Interviewer: The target is UPF0738 protein BpOF4_01860: MKKLNVLEITKNSEGYAAACEHTFTQDEIKGIKAGERMLVDSDGLALIYIIEDDEQFYYVSFGQNTWPMLDEAYKTETPLILEFDSNHTLELVQLHAELDFLLENIEGNSNYGEELETAVCEVFKKTV

The starting nanobody, numbered sequentially, is: QVQLVETGGGLVQAGGSLRLSCAASGRTFPLPNIAWFRQAPGTEREFVALILPLGNTNYADSVKGRFVISRDNDKNMAYLQMNSLKSEDTAIYYCGAGRGYPTSGYIPVGGVDYWGQGTQVTVSS

Folding the sequences together gives this model.
Amino acid sequence: MKKLNVLEITKNSEGYAAACEHTFTQDEIKGIKAGERMLVDSDGLALIYIIEDDEQFYYVSFGQNTWPMLDEAYKTETPLILEFDSNHTLELVQLHAELDFLLENIEGNSNYGEELETAVCEVFKKTV
Amino acid sequence: QVQLVETGGGLVQAGGSLRLSCAASGRTFPLPNIAWFRQAPGTEREFVALILPLGNTNYADSVKGRFVISRDNDKNMAYLQMNSLKSEDTAIYYCGAGRGYPTSGYIPVGGVDYWGQGTQVTVSS
Repeated sequence: MKKLNVLEITKNSEGYAAACEHTFTQDEIKGIKAGERMLVDSDGLALIYIIEDDEQFYYVSFGQNTWPMLDEAYKTETPLILEFDSNHTLELVQLHAELDFLLENIEGNSNYGEELETAVCEVFKKTV
Repeated sequence: QVQLVETGGGLVQAGGSLRLSCAASGRTFPLPNIAWFRQAPGTEREFVALILPLGNTNYADSVKGRFVISRDNDKNMAYLQMNSLKSEDTAIYYCGAGRGYPTSGYIPVGGVDYWGQGTQVTVSS
């Protein structure tokens, strides 16, 4: 599984930017597009945004350290931009809609695991 | 339009094994939840196994320990390895895909967005 860990999310004048580690070449980046799908990584306690090229999926991982800023982007409905480097970025389209759907699914749902549910609710929904 | 195609069904003796495959084709939302259901004559379609995109699984009690669900995300494939088959396992097996809301322990039939046409599994005694 090709995972890209988000190191941090920062707010700037144009929105929110997610910096990630990656090993893509410039040619590979040109073929990458937003997958418009978010998933749960229960074992990693992470929320995943899918990006893809013509051959495979890649998993942009939002770990718990990024959730406060991710929640801010979510609640303000502000675009989140994935930064591969200073010249190569990708808007994570449909992120608000996908995250909204995920947060609704996670609450009260044992399929995602109790630890993941508890952690998500403490940051995004503050449900006890 | 998304199409799901099940393969691998057939006739097998009790105690034997089969491996079912589910292939997705056409445009679909990426990495759906995948579930296997089955339906014997005169019964309702029942949940068999669920796999979430990143590997979480759940099984009906009747198949736990005998069936293993798996997936290959890059090939858009899901599999059901069925071991120690019993005559009670005779049914048409359907794969279903949902973006949906997995209820704790399974996907209900109404939570499946796309169905395959099914593949027959017959277990002889």

Designer: All the structures and binding outcomes here come from computation, not measurement.

Interviewer: I'm curious whether Pro32→Leu, in the binder's CDR1, leaves the target bound more firmly.

Designer: Yes, more firmly, the prediction says. Pro32 only grazes the target's Arg37, and leucine finds no steady partner. Nearby, binder Arg27 gains a hydrogen bond to the backbone of target Asp53, while binder Pro30 and Leu31 lose some packing. Removing proline's ring may let the loop settle differently. This candidate becomes the parent sequence.

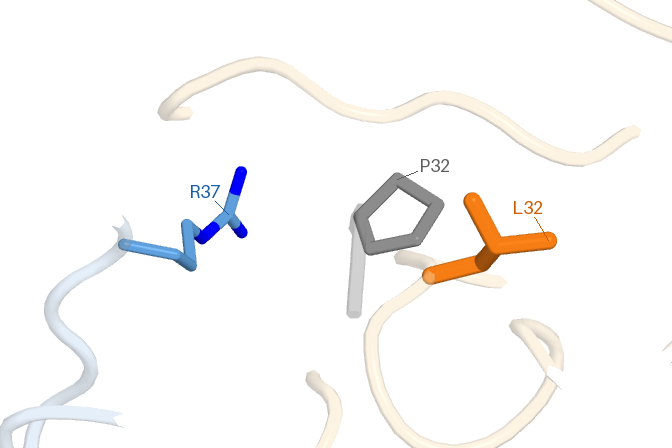
Pro32→Leu beside target Arg37, with the old side chain gray, the new one orange and target residues blue. Dashes in these pictures mark polar contacts in a single prediction; the discussion ignores those that don't recur across predictions.

Interviewer: What consequence does Thr28→Leu, also in CDR1, have for binding?

Designer: Essentially none is predicted. Threonine brushes the target's Phe57, and leucine makes no lasting contact, so the extra hydrophobic bulk apparently goes unused. The parent keeps Thr28.

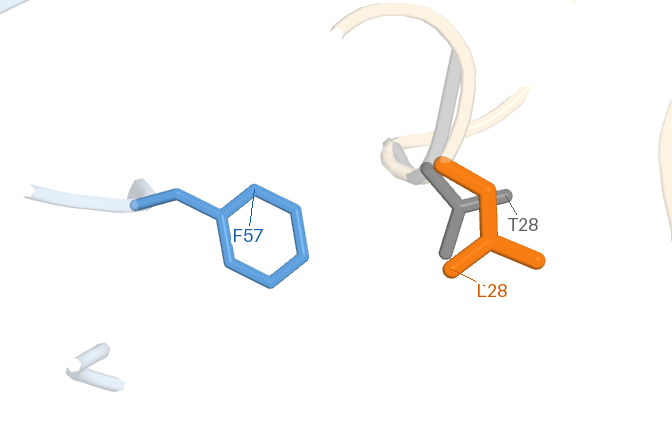
Thr28→Leu with target Phe57.

Interviewer: So if I introduce Leu54→Tyr in CDR2, does binding go down?

Designer: Yes, predicted binding drops sharply. Leucine nestles against the target's strand residues Leu39, Asp41 and Tyr59. Tyrosine keeps the last two and reaches Ile48, but loses Leu39. A long, flat ring may suit this patch less well than a compact, branched side chain.

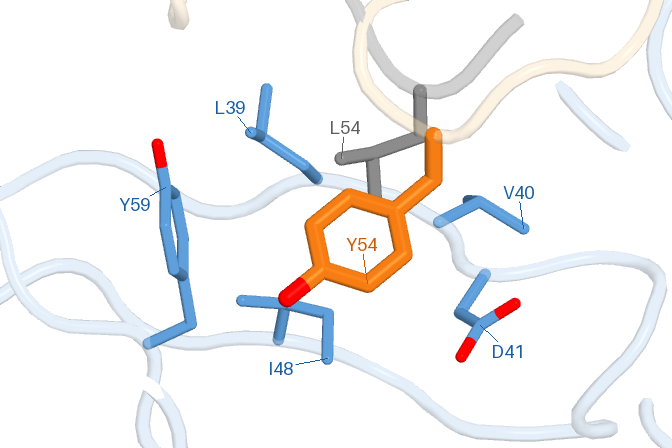
Leu54→Tyr among target Leu39, Val40, Asp41, Ile48 and Tyr59.

Interviewer: Thr103→Pro in CDR3: good idea or bad idea for binding?

Designer: Good idea, as predicted affinity rises. Both residues hydrogen-bond through their backbone to the target's Asn111, so the contacts don't explain the gain. Proline restricts backbone rotation and might hold the loop in its binding shape. Pro103 joins Leu32 in the parent sequence.

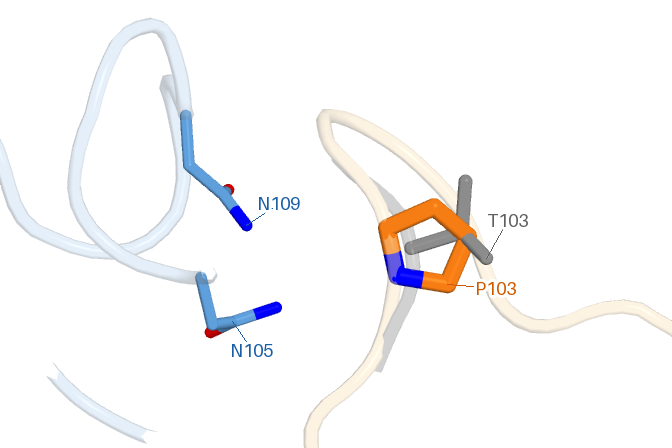
Thr103→Pro near target Asn105 and Asn109.

Interviewer: Does Pro53→Tyr, in CDR2, weaken binding?

Designer: Yes, the predicted loss is large. Proline rests against the target's Leu39, whereas the tyrosine candidate can't be placed reliably on the target. The bigger ring could crowd that spot, or the loop could need proline's rigidity, but both are guesses.

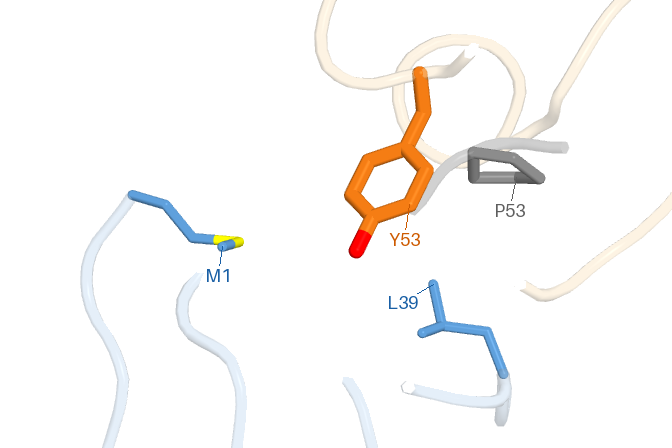
Pro53→Tyr with target Met1 and Leu39.

Interviewer: Does Tyr106→Gly in CDR3 leave the target held more firmly than the parent sequence does?

Designer: No, about as firmly in the model. Tyrosine only skims the target's Asn111. Glycine makes a backbone hydrogen bond to it, but binder Gly105 loses its own. Binder Leu50, Leu52 and Leu54 gain packing while Asn56 loses some. These exchanges seem to cancel, and Tyr106 stays.

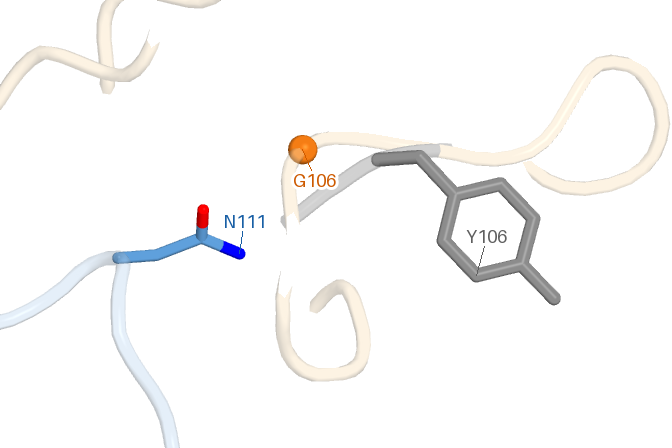
Tyr106→Gly beside target Asn111.

Interviewer: What does Pro102→Ser, in the same loop, do to binding?

Designer: Binding is predicted to become much weaker. Proline's backbone hydrogen-bonds to the target's Asn105 and Asn109, and serine keeps only Asn109. Binder Tyr101 also loses its bond to the backbone of target Met38, and CDR2 sheds some packing. Gains elsewhere, including a salt bridge from binder Arg99 to target Glu98, don't compensate. Proline probably keeps this stretch aligned with its partners.

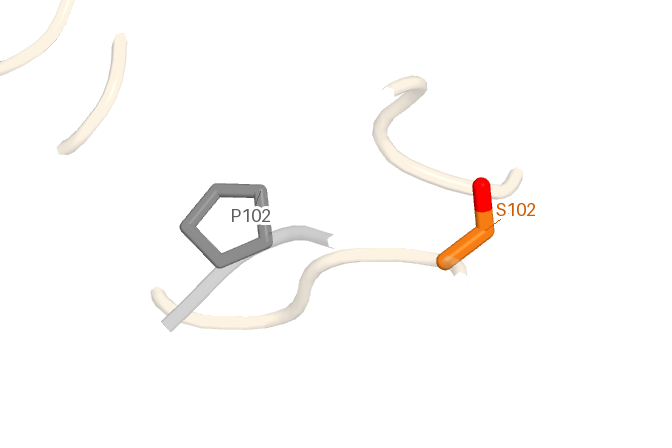
Pro102→Ser, with the old binder laid onto the new pose and no target residue close enough to draw.

Interviewer: If I introduce Arg27→Lys in CDR1, does binding go down?

Designer: Yes, it drops in the prediction. Both side chains form a salt bridge with the target's Glu52 and lie against Phe57, but only arginine also hydrogen-bonds to the backbone of Asp53 and Asp54. Charge alone seems insufficient: arginine's broad guanidinium group can reach several acceptors at once.

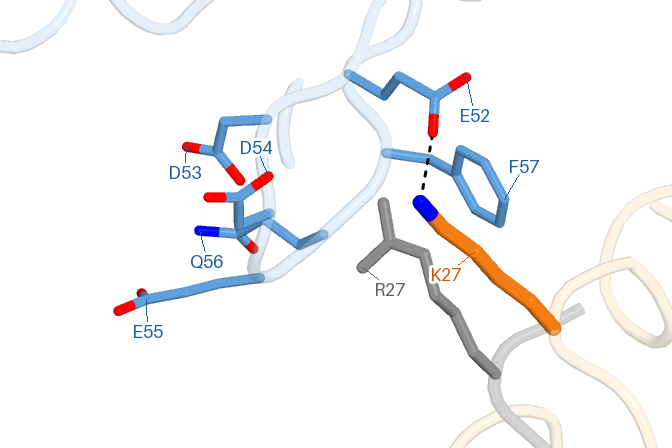
Arg27→Lys with target Glu52, Asp53, Asp54, Glu55, Gln56 and Phe57.

Interviewer: Is Leu54→Ser a good idea or a bad one?

Designer: A bad one for predicted binding, which falls steeply. Leucine covers the target's Leu39, Asp41 and Tyr59, but with serine no trustworthy arrangement of the complex emerges. A small polar side chain presumably can't replace that hydrophobic packing. Together with the tyrosine result, this suggests a need for a fairly specific size and shape.

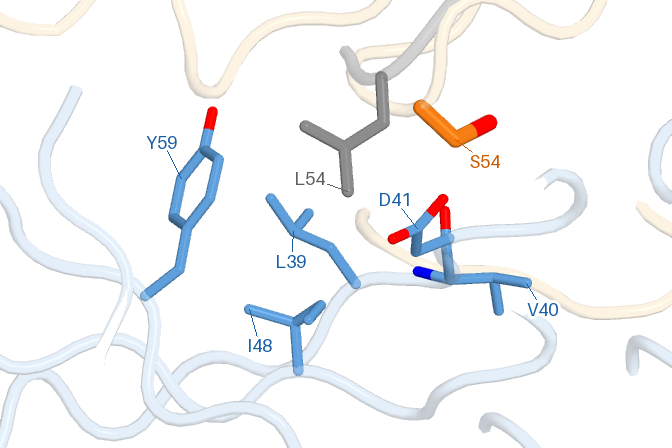
Leu54→Ser laid onto the earlier design's pose, with target Leu39, Val40, Asp41, Ile48 and Tyr59.

Interviewer: Does Ser104→Gly in CDR3 weaken binding?

Designer: Yes, it's expected to. Serine sits against the target's Asn109 and hydrogen-bonds to both the side chain and backbone of Ser110. Glycine has only faint contact there. Binder Gly105 picks up a backbone bond to Ser110, but that apparently doesn't make up for the missing hydroxyl and a looser loop.

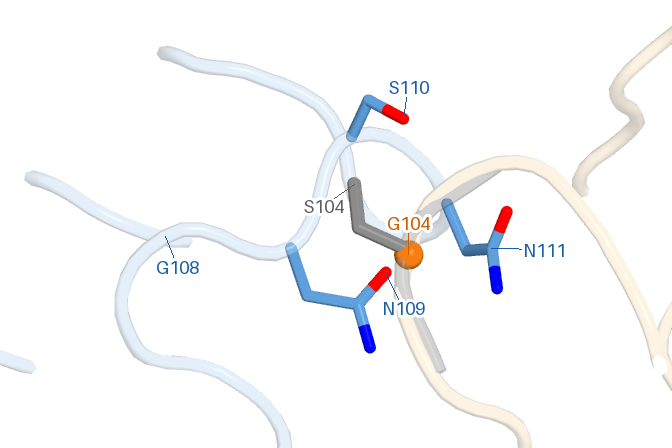
Ser104→Gly with target Gly108, Asn109, Ser110 and Asn111.

Interviewer: I'd like to know whether Tyr106→Arg gives a firmer hold than the parent sequence.

Designer: No, the computed hold is less firm. Tyrosine's light touch on the target's Asn111 disappears, and arginine has no stable partner. Binder Asn56 loses its hydrogen bond to target Ser42, and binder Leu54 slips off target Leu39, although the Arg99 salt bridge to target Glu98 appears. Since glycine is tolerated, the cost probably comes from adding arginine rather than removing the ring.

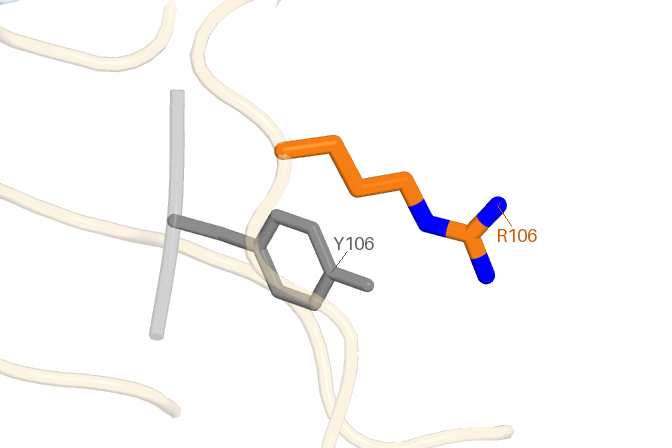
Tyr106→Arg, with no target residue near enough to draw.

Interviewer: What consequence does Asn58→Asp in CDR2 have?

Designer: Predicted binding becomes far weaker. Asparagine hydrogen-bonds to the target's Ser110 and Asn111, while aspartate merely brushes Asn111. The shapes are similar, but aspartate lacks the amide's hydrogen-bond donor and brings a negative charge to an acidic target, either of which could matter. Binder Leu54, Asn56 and Tyr101 lose contacts too, even as Arg99 gains some.

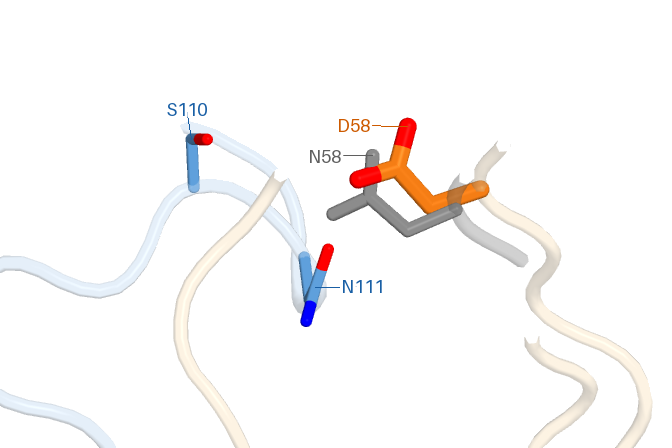
Asn58→Asp with target Ser110 and Asn111.

Interviewer: And if I introduce Leu54→Phe, does binding go down?

Designer: Yes, the model has it dropping, though less than with tyrosine or serine. Phenylalanine keeps leucine's target partners, Leu39, Asp41 and Tyr59, and adds Val40 and Ile48, so touching more doesn't guarantee a better fit. Across these substitutions, I infer that a nonpolar side chain matters and that leucine's shape suits the site best.

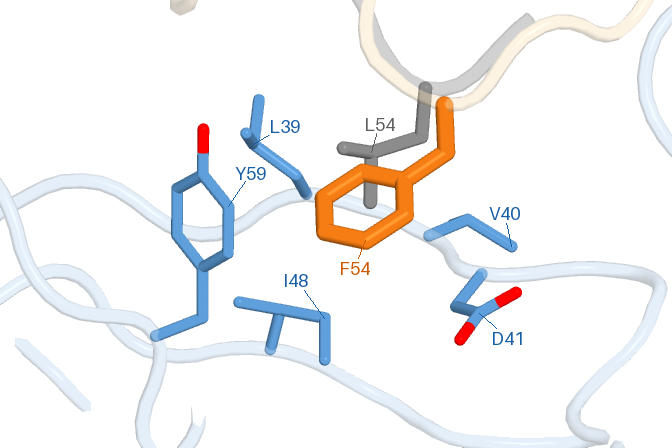
Leu54→Phe among target Leu39, Val40, Asp41, Ile48 and Tyr59.

Interviewer: Arg99→Tyr in CDR3: good idea or bad?

Designer: Bad, since predicted binding declines. In the parent, arginine has only marginal contact with the target's Arg37, and tyrosine gains a backbone hydrogen bond to it. That looks helpful, as does removing a like charge, so the contacts leave this result unexplained.

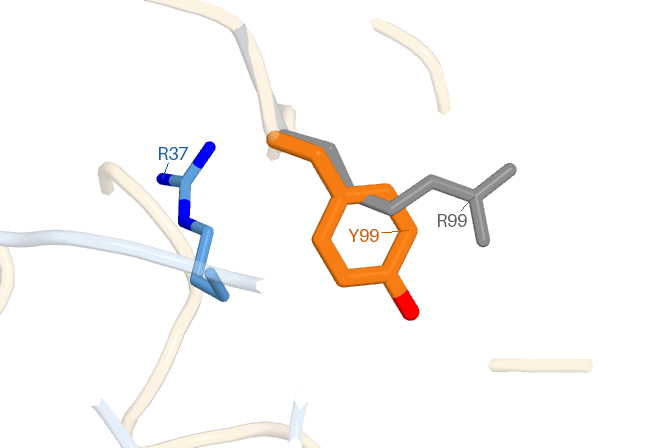
Arg99→Tyr beside target Arg37.

Interviewer: Does Pro103→Ile weaken binding?

Designer: Yes, according to the prediction. Proline's backbone bond to the target's Asn111 gives way to glancing contacts with Asn109 and Asn111. Binder Asn56 and Asn58 also lose bonds to target Asn111 and Ser110, respectively. Threonine and isoleucine both trail proline, which fits the idea that its backbone constraint helps.

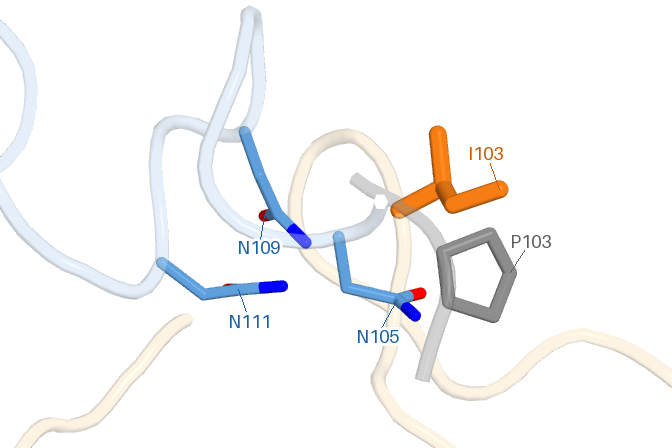
Pro103→Ile with target Asn105, Asn109 and Asn111.

Interviewer: Which design comes out best overall?

Designer: The one carrying Pro32→Leu and Thr103→Pro. It is predicted to bind far better than the start, with a confidently modelled interface.

Its sequence is: QVQLVETGGGLVQAGGSLRLSCAASGRTFPLLNIAWFRQAPGTEREFVALILPLGNTNYADSVKGRFVISRDNDKNMAYLQMNSLKSEDTAIYYCGAGRGYPPSGYIPVGGVDYWGQGTQVTVSS

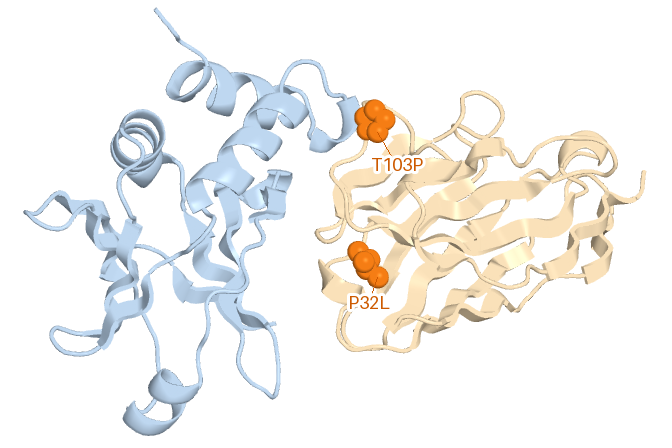
The final complex, with the target pale blue, the binder pale orange and the side chains that differ from the start as orange spheres.

Interviewer: What does this target want from a binder?

Designer: The predictions favor compact hydrophobic side chains over the target's strands: binder Pro53 and Leu54 against Leu39, with Leu31 against Ile50 and Phe57. At the target's acidic stretch from Glu52 to Asp54, they favor arginine at binder position 27.

Around target Asn109, Ser110 and Asn111, they favor neutral hydrogen bonding from binder Asn56, Asn58 and Ser104, and from the backbone of Pro102 and Pro103. Binder Tyr101 links the target's Met38 backbone to the helix carrying Glu98, Phe101 and Asn105, although no substitution tests it, Leu31 or Asn56.

Leucine is preferred to proline at binder position 32, and arginine to tyrosine at 99, despite little direct contact. Position 28 tolerates leucine, and 106 tolerates glycine but not arginine. The predictions argue against aromatic rings at 53 or 54, serine at 54, lysine at 27, aspartate at 58, and giving up the prolines or serine from 102 to 104.